User: What chemical problem does this site on bacterial elongation factor Tu pose for an antibody Fv?

Target: MDDFSAYGLPHIKAEVNFLRTDDGGKNCPVRSGYRPNHLVKDDYLTSGTHQYLDKEWVYPGETACANIWFIMPEVYPHTMWPGRIFNLQEASRVVGTVKVLEVYEETLKAIP

Starting design: VH: QVQLQQWGAGLLKPSETLSLTCAVYGGSLSGYLWSWIRQPPGKGLEWIGEITYRGRTYYNPSLKSRVTISVDTSKNQFSLKLSSVTAADTAVYYCARGTVLISTYRIDNWGQGTLVTVSS VL: DVVMTQSPLSLPVTPGEPASISCRSSQSGFDVPVSGNLDWYLQKPGQSPQLLIYLVSNRASGVPDRFSGSGSGTDFTLKISRVEAEDVGVYYCMQSTYFPHTFGQGTKVEIK

Predicted complex (target, then binder):
């Protein structure tokens, strides 16, 4: 498995749900190190790296728990809170959803 | 038009620390990832790592124990240090701009390159 | 790391004729799809690399329309519809779907 400890705490912990292939999702699985796009606010996609905590390979139609490190959280501050759901994409193609479980990165935490 | 200008010592002895600096002209550091890539003579490209203007870094795992990338926003510059060099670190080193404001990462501007030779 | 394998490694071409370069992604001998983030770079003789194609098929600013990219999953192609003398150099694909970013070994295009 890839060693992610050098990156410090992840920015969020999340539940990642992949669309089934028949529903327009990917036709192949992914593994830790996958760096898809996330629709973190209106019309703003950003890359983030996934570390899957409970599976080596995550197949279309499956759900996995993941740590996520976003490329540039300072550009979309205050956008994350537990229970938030946003699209997981490869460019314009929606491949799944992300449900935020915990937010560790202070910059991303929503303001109450 | 953004331009990247780089400099640093081109000849090192084994065990020394490689140190390169890249200045950014015609644009701000904010909103982009600032990267280092190297190319051993006659060989392909290897991504070393990247930094945001606020100092967040991501390093290639193959080099992470020896690499430090830093940013100096007051000078609009970023730098690379690679410790404990050997002859295998001989390469042309490029600084580059990576995009993050559009849906995907890509490297859209490159410095002129600096050949660093590590003597045996 | 995801390995990007280019073919051919050397491509002698006649000006005015088409050229095609392929790029395939794998890890540990297994196919690993990277269709989310796949770029092409050109390094002309004595120059730094320059972005040619991003996100599989989008031409970078100033890139002539004789260059086109296509592909999905694990297999990608860069085509030059009519090669010109200024097109010589080494072409690299790069994936950023999986961390860390990795380049293909390069395809040297030269006039024969």

Reply: The site mixes charged side chains, exposed backbone and nonpolar patches, so a binder must cover greasy surface while satisfying the polar groups it buries. In the starting model, VH E50 forms a salt bridge with target R35, VH L33 and V100 cover target I71 and M72, and CDR-L3 lies along target R31 to R35. Numbering is sequential along each chain. Every structure and binding outcome here is computed rather than measured.

User: Would the Fv bind better or worse with VH G31Y, VH Y58R and VL F99V together?

Reply: Worse, the predictions suggest, so the starting design remains the incumbent. Originally, VH G31 grazes target M72, while VH Y58 and VL F99 pack against target Y7 and hydrogen-bond to the backbone of target F70 and G33, respectively. Losing both rings may be costly, but the mutant has no reliable pose and no substitution can be singled out.

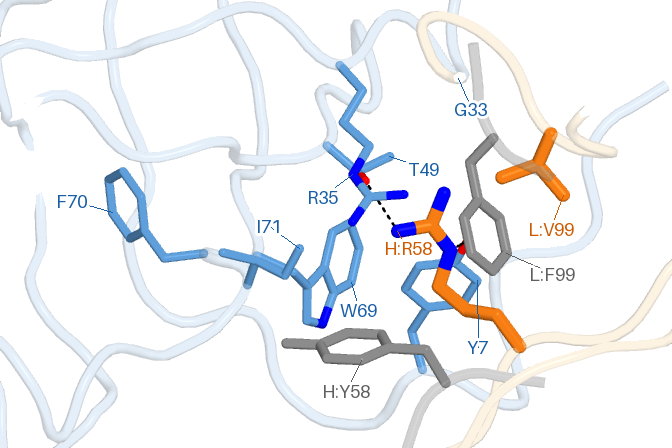
VH Y58R and VL F99V near target Y7, G33 and F70, with old side chains gray, new ones orange and target residues blue. Here and below, any dashes link polar atoms that lie close in one sampled model; the discussion ignores those that don't recur across predictions.

User: Is VL N37R predicted to improve on the incumbent?

Reply: No, it comes out roughly equal and is not kept. In CDR-L1, the asparagine only brushes target S47. Arginine reaches the backbone of target R35, and VL Y98 gains a hydrogen bond to the backbone of target R31. These bonds may merely repay the cost of shedding water.

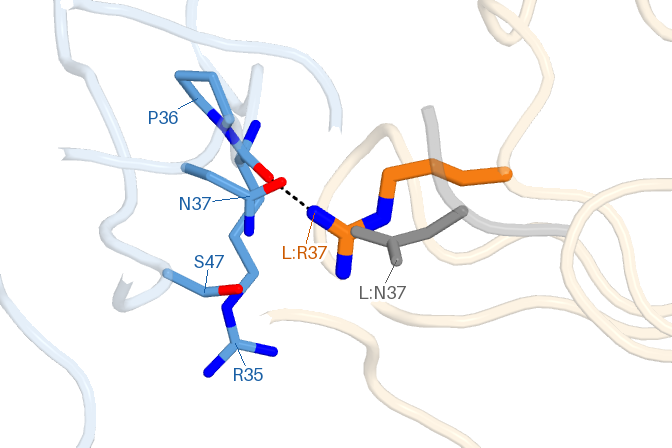
VL N37R with target R35, P36, N37 and S47.

User: Should VL F99M be considered a gain-of-binding mutant?

Reply: No, predicted binding is neutral, and the incumbent stays. Methionine preserves the backbone hydrogen bond to target G33 and packs against target R35 instead of Y7. An aromatic ring seems dispensable at this CDR-L3 position.

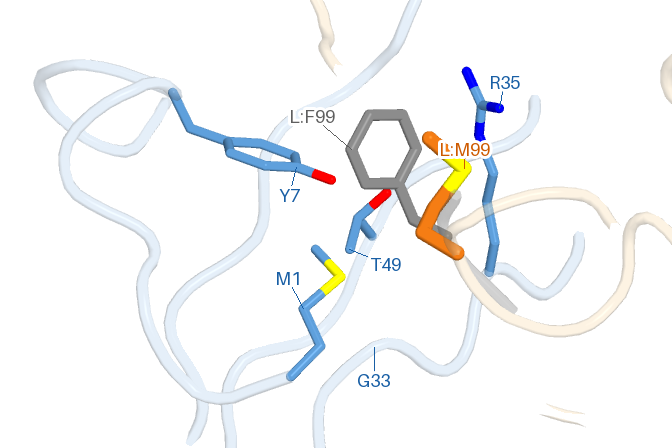
VL F99M with target Y7, G33 and R35.

User: True or false: combining VH I102T, VH S103G and VL H101Y strengthens binding.

Reply: False; predicted binding gets weaker, and the set is dropped. In the incumbent's CDR-H3, I102 skims target L45, while S103 packs on it and hydrogen-bonds through its backbone to target N37. VL H101 packs against and hydrogen-bonds to target R35. Bulkier tyrosine might disturb that pairing, but without a dependable pose the cause is unresolved.

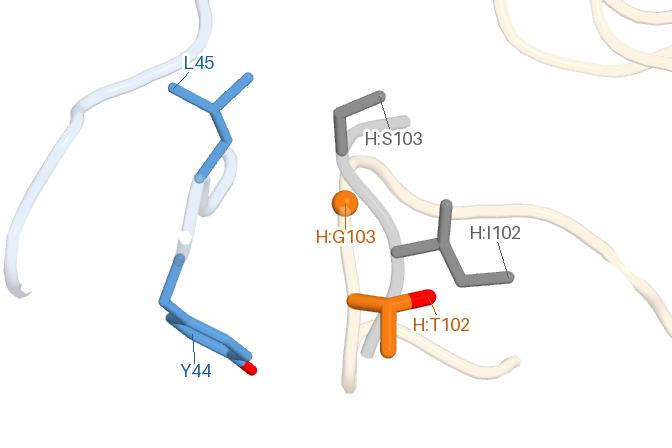
VH S103G and I102T with target Y44 and L45.

User: What is the net effect of VL P33D?

Reply: A large predicted gain, making this mutant the incumbent. Proline in CDR-L1 packs on target C28. Aspartate retains that contact and adds a salt bridge to target K26, the likeliest source of the improvement. CDR-H3 also adjusts: VH I102 settles against target Y44 and VH T104 against target A91, while VH S103 loses its packing on target L45.

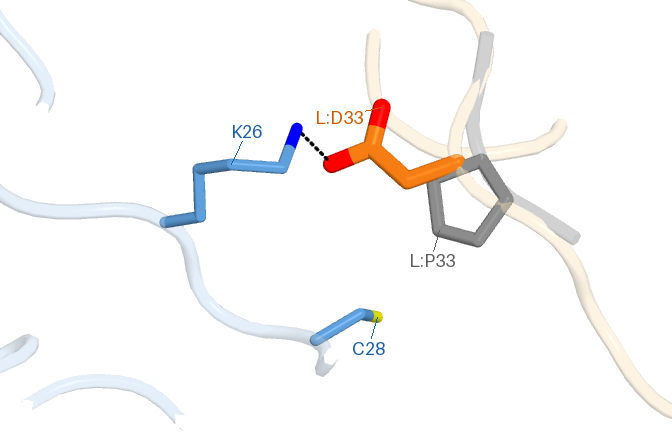
VL P33D with target K26 and C28.

User: Would the Fv bind better or worse after VL Y98T?

Reply: Worse in the model, so it is discarded. The CDR-L3 tyrosine lies across target R31, G33 and Y34, whereas threonine hardly reaches that loop. The pose shifts, breaking the VL Q27 hydrogen bond to target R31 and the VH R56 salt bridge to target E105. The ring probably helps seat the Fv.

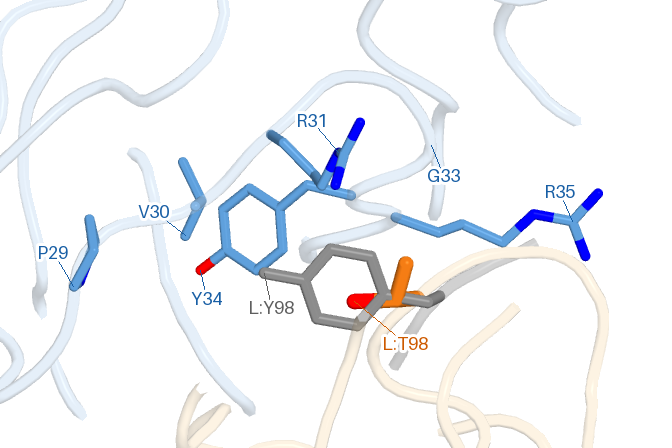
VL Y98T with target R31, G33 and Y34.

User: Is the mutant with VH L33F, VH L101F and VL Y98N expected to beat the incumbent?

Reply: No, it is a large predicted step backward and is set aside. Beforehand, VH L33 covers target I71 and M72, VH L101 meets target V75, and VL Y98 rests on the target's R31 loop. No trustworthy pose emerges afterward. Crowding by the phenylalanines and loss of the tyrosine ring are both plausible, but cannot be separated.

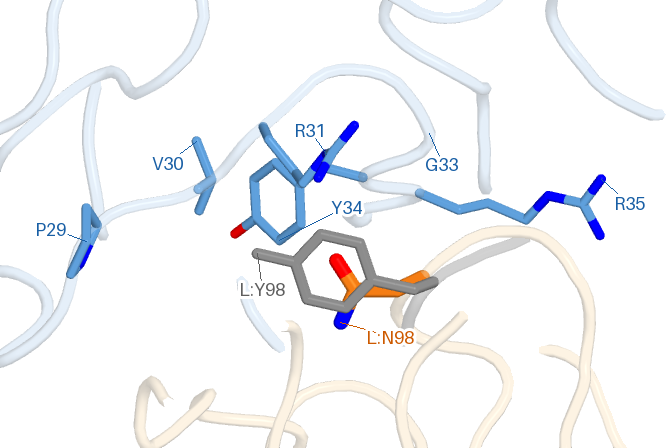
VL Y98N with target R31, G33 and Y34.

User: Does VH I102M count as a gain of binding?

Reply: No, it is computed to be neutral, so isoleucine stays. Both side chains pack against target Y44, and methionine also reaches target D43. A nonpolar chain presumably gains little from touching a carboxylate.

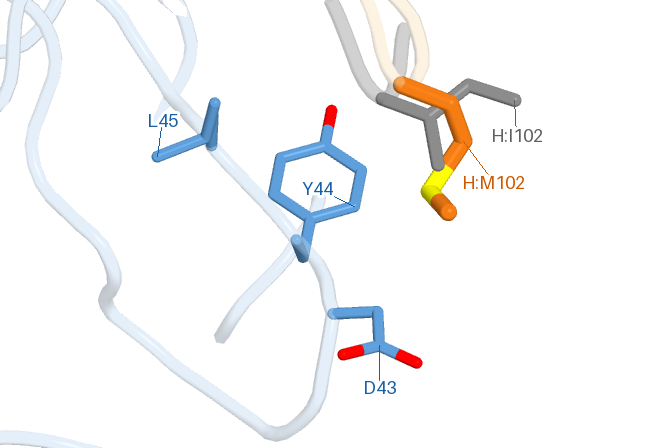
VH I102M with target D43, Y44 and L45.

User: True or false: VH G31F, VH Y59G and VL Y98F together strengthen binding.

Reply: True, predicted binding improves, and all three carry forward. In CDR-H1, VH F31 packs on target V75, where glycine only grazed target M72. In CDR-H2, VH G59 gives up a faint contact with target Y7. VL F98 holds target R31 and Y34 while exchanging G33 for V30.

Nearby, VL D33 adds packing on target K26, and VL F99 gains packing on target G33 and a backbone hydrogen bond to target R31. The VH R56 salt bridge to target E105 disappears. Better nonpolar coverage may explain the gain, though no substitution earns individual credit.

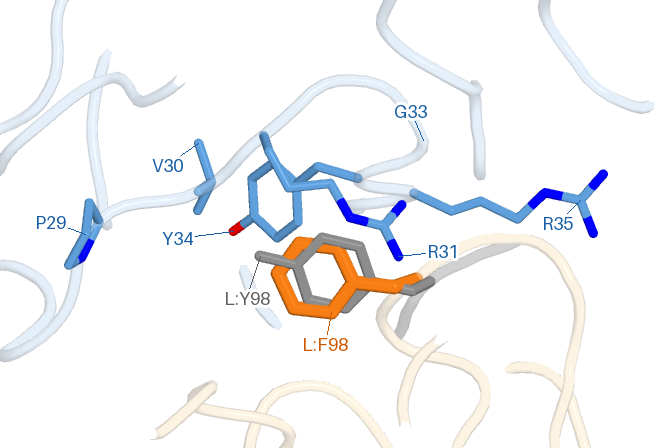
VL Y98F with target V30, R31 and Y34.

User: What is the net effect of VL F98M?

Reply: A predicted net loss, so phenylalanine stays. Methionine still meets target R31 and Y34 but loses V30. Taken with the threonine result, this suggests that the loop prefers a broad, flat ring.

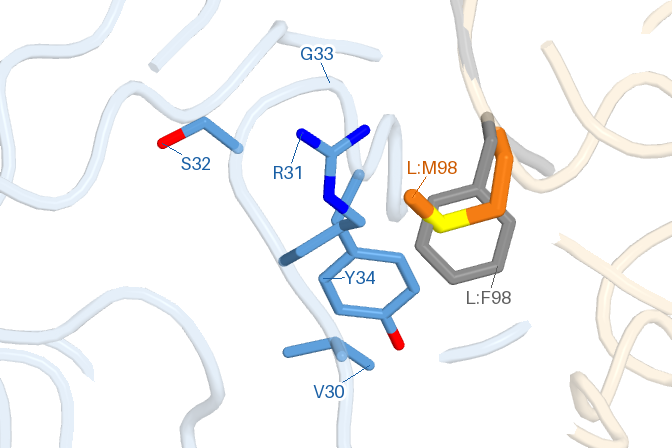
VL F98M with target V30, R31 and Y34.

User: Would the Fv bind better or worse with VH S103G alone?

Reply: Neither; it is predicted to be similar and is not adopted. Serine now only brushes target N37 and L45, and glycine makes a backbone hydrogen bond to target N37. The side chain appears to contribute little in this incumbent.

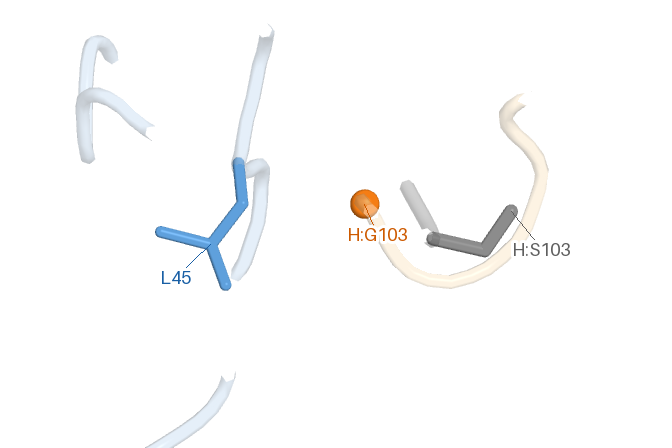
VH S103G with target L45.

User: Do VH Y58F, V100Y and T104S together improve on the incumbent?

Reply: No, they are modelled as roughly equal and are left behind. VH F58 packs on target I71, giving up tyrosine's contact with target Y7 and its hydrogen bond to the target F70 backbone. VH Y100 covers target I71 and M72 as valine does, while VH L33 loses target I71. VH S104 sheds marginal contacts with target N37 and A91. Gains and losses could be cancelling.

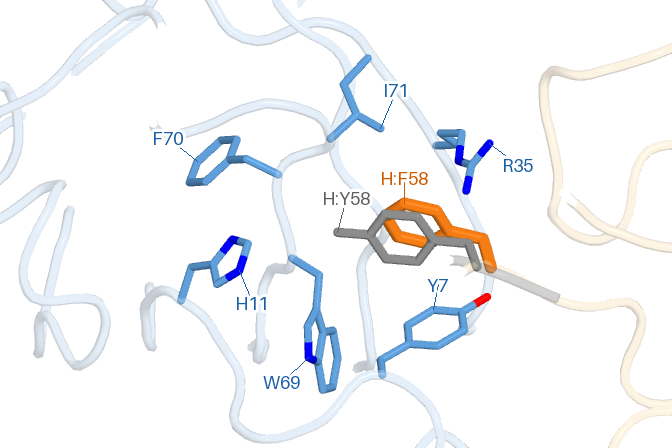
VH Y58F with target Y7, F70 and I71.

User: Should VH Y58N be considered a gain-of-binding mutant?

Reply: No, it loses predicted binding, and tyrosine stays. Asparagine scarcely reaches target Y7 and lacks the hydrogen bond to target F70. Since the phenylalanine combination also lacks that bond yet holds level, ring packing probably matters more than the hydroxyl at this CDR-H2 position.

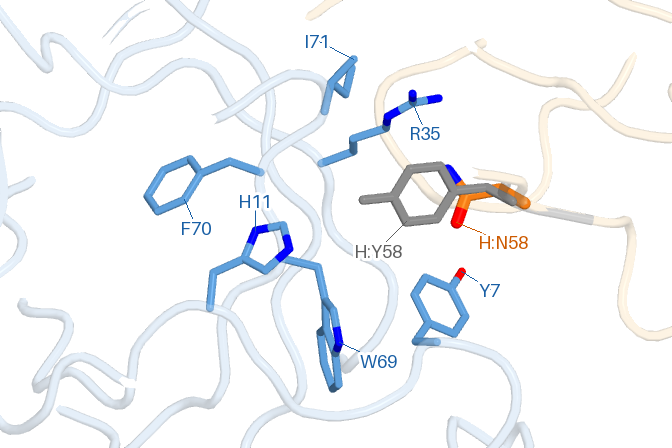
VH Y58N with target Y7 and F70.

User: True or false: VL F99L strengthens binding.

Reply: True, predicted binding improves, and this mutant becomes the incumbent. Leucine keeps the backbone hydrogen bonds to target R31 and G33 and the packing on target R35, while trading packing on target Y7 and G33 for T49. Its branched shape may fit better, although the neutral methionine result comes from an earlier incumbent and is not directly comparable.

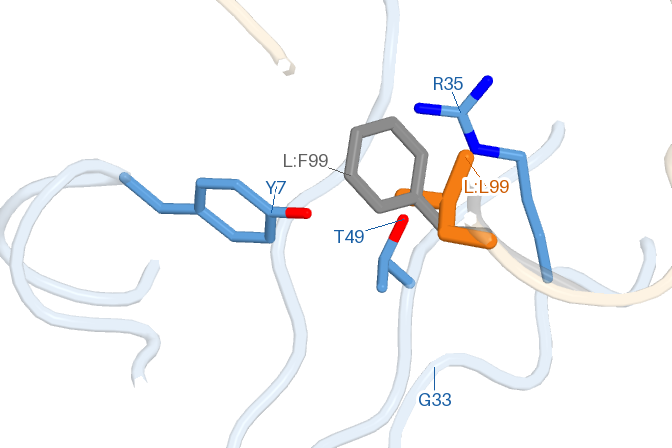
VL F99L with target Y7, G33, R35 and T49.

User: Which design is best overall?

Reply: The one carrying VH G31F and Y59G with VL P33D, Y98F and F99L. It is predicted to bind far better than the start, with a confidently modelled interface.

Final design: VH: QVQLQQWGAGLLKPSETLSLTCAVYGGSLSFYLWSWIRQPPGKGLEWIGEITYRGRTYGNPSLKSRVTISVDTSKNQFSLKLSSVTAADTAVYYCARGTVLISTYRIDNWGQGTLVTVSS VL: DVVMTQSPLSLPVTPGEPASISCRSSQSGFDVDVSGNLDWYLQKPGQSPQLLIYLVSNRASGVPDRFSGSGSGTDFTLKISRVEAEDVGVYYCMQSTFLPHTFGQGTKVEIK

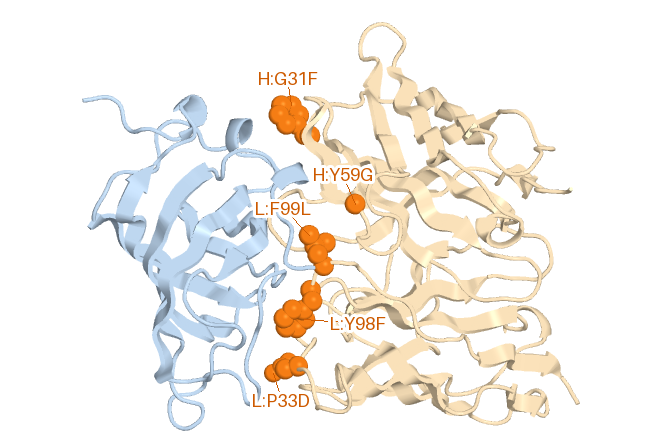
The whole final complex, with the target pale blue, the binder pale orange and side chains that differ from the start as orange spheres.

User: What does this target want from a binder?

Reply: The predictions favor an acid at VL 33 facing target K26, even with target E90 close by. Along target V30 to R35, they favor an aromatic ring at VL 98 and leucine at VL 99, with CDR-L3 backbone hydrogen bonds intact. An aromatic ring also suits VH 58, near target Y7.

The best model also pairs VH E50 with target R35, and covers target I71, M72 and V75 with nonpolar VH L33, V100 and F31, though none of these is tested alone. The predictions argue against small polar residues at VH 58 or VL 98, and against methionine at VL 98. Extra reach at VL 37 or VH 102 brings new contacts but no expected gain in binding.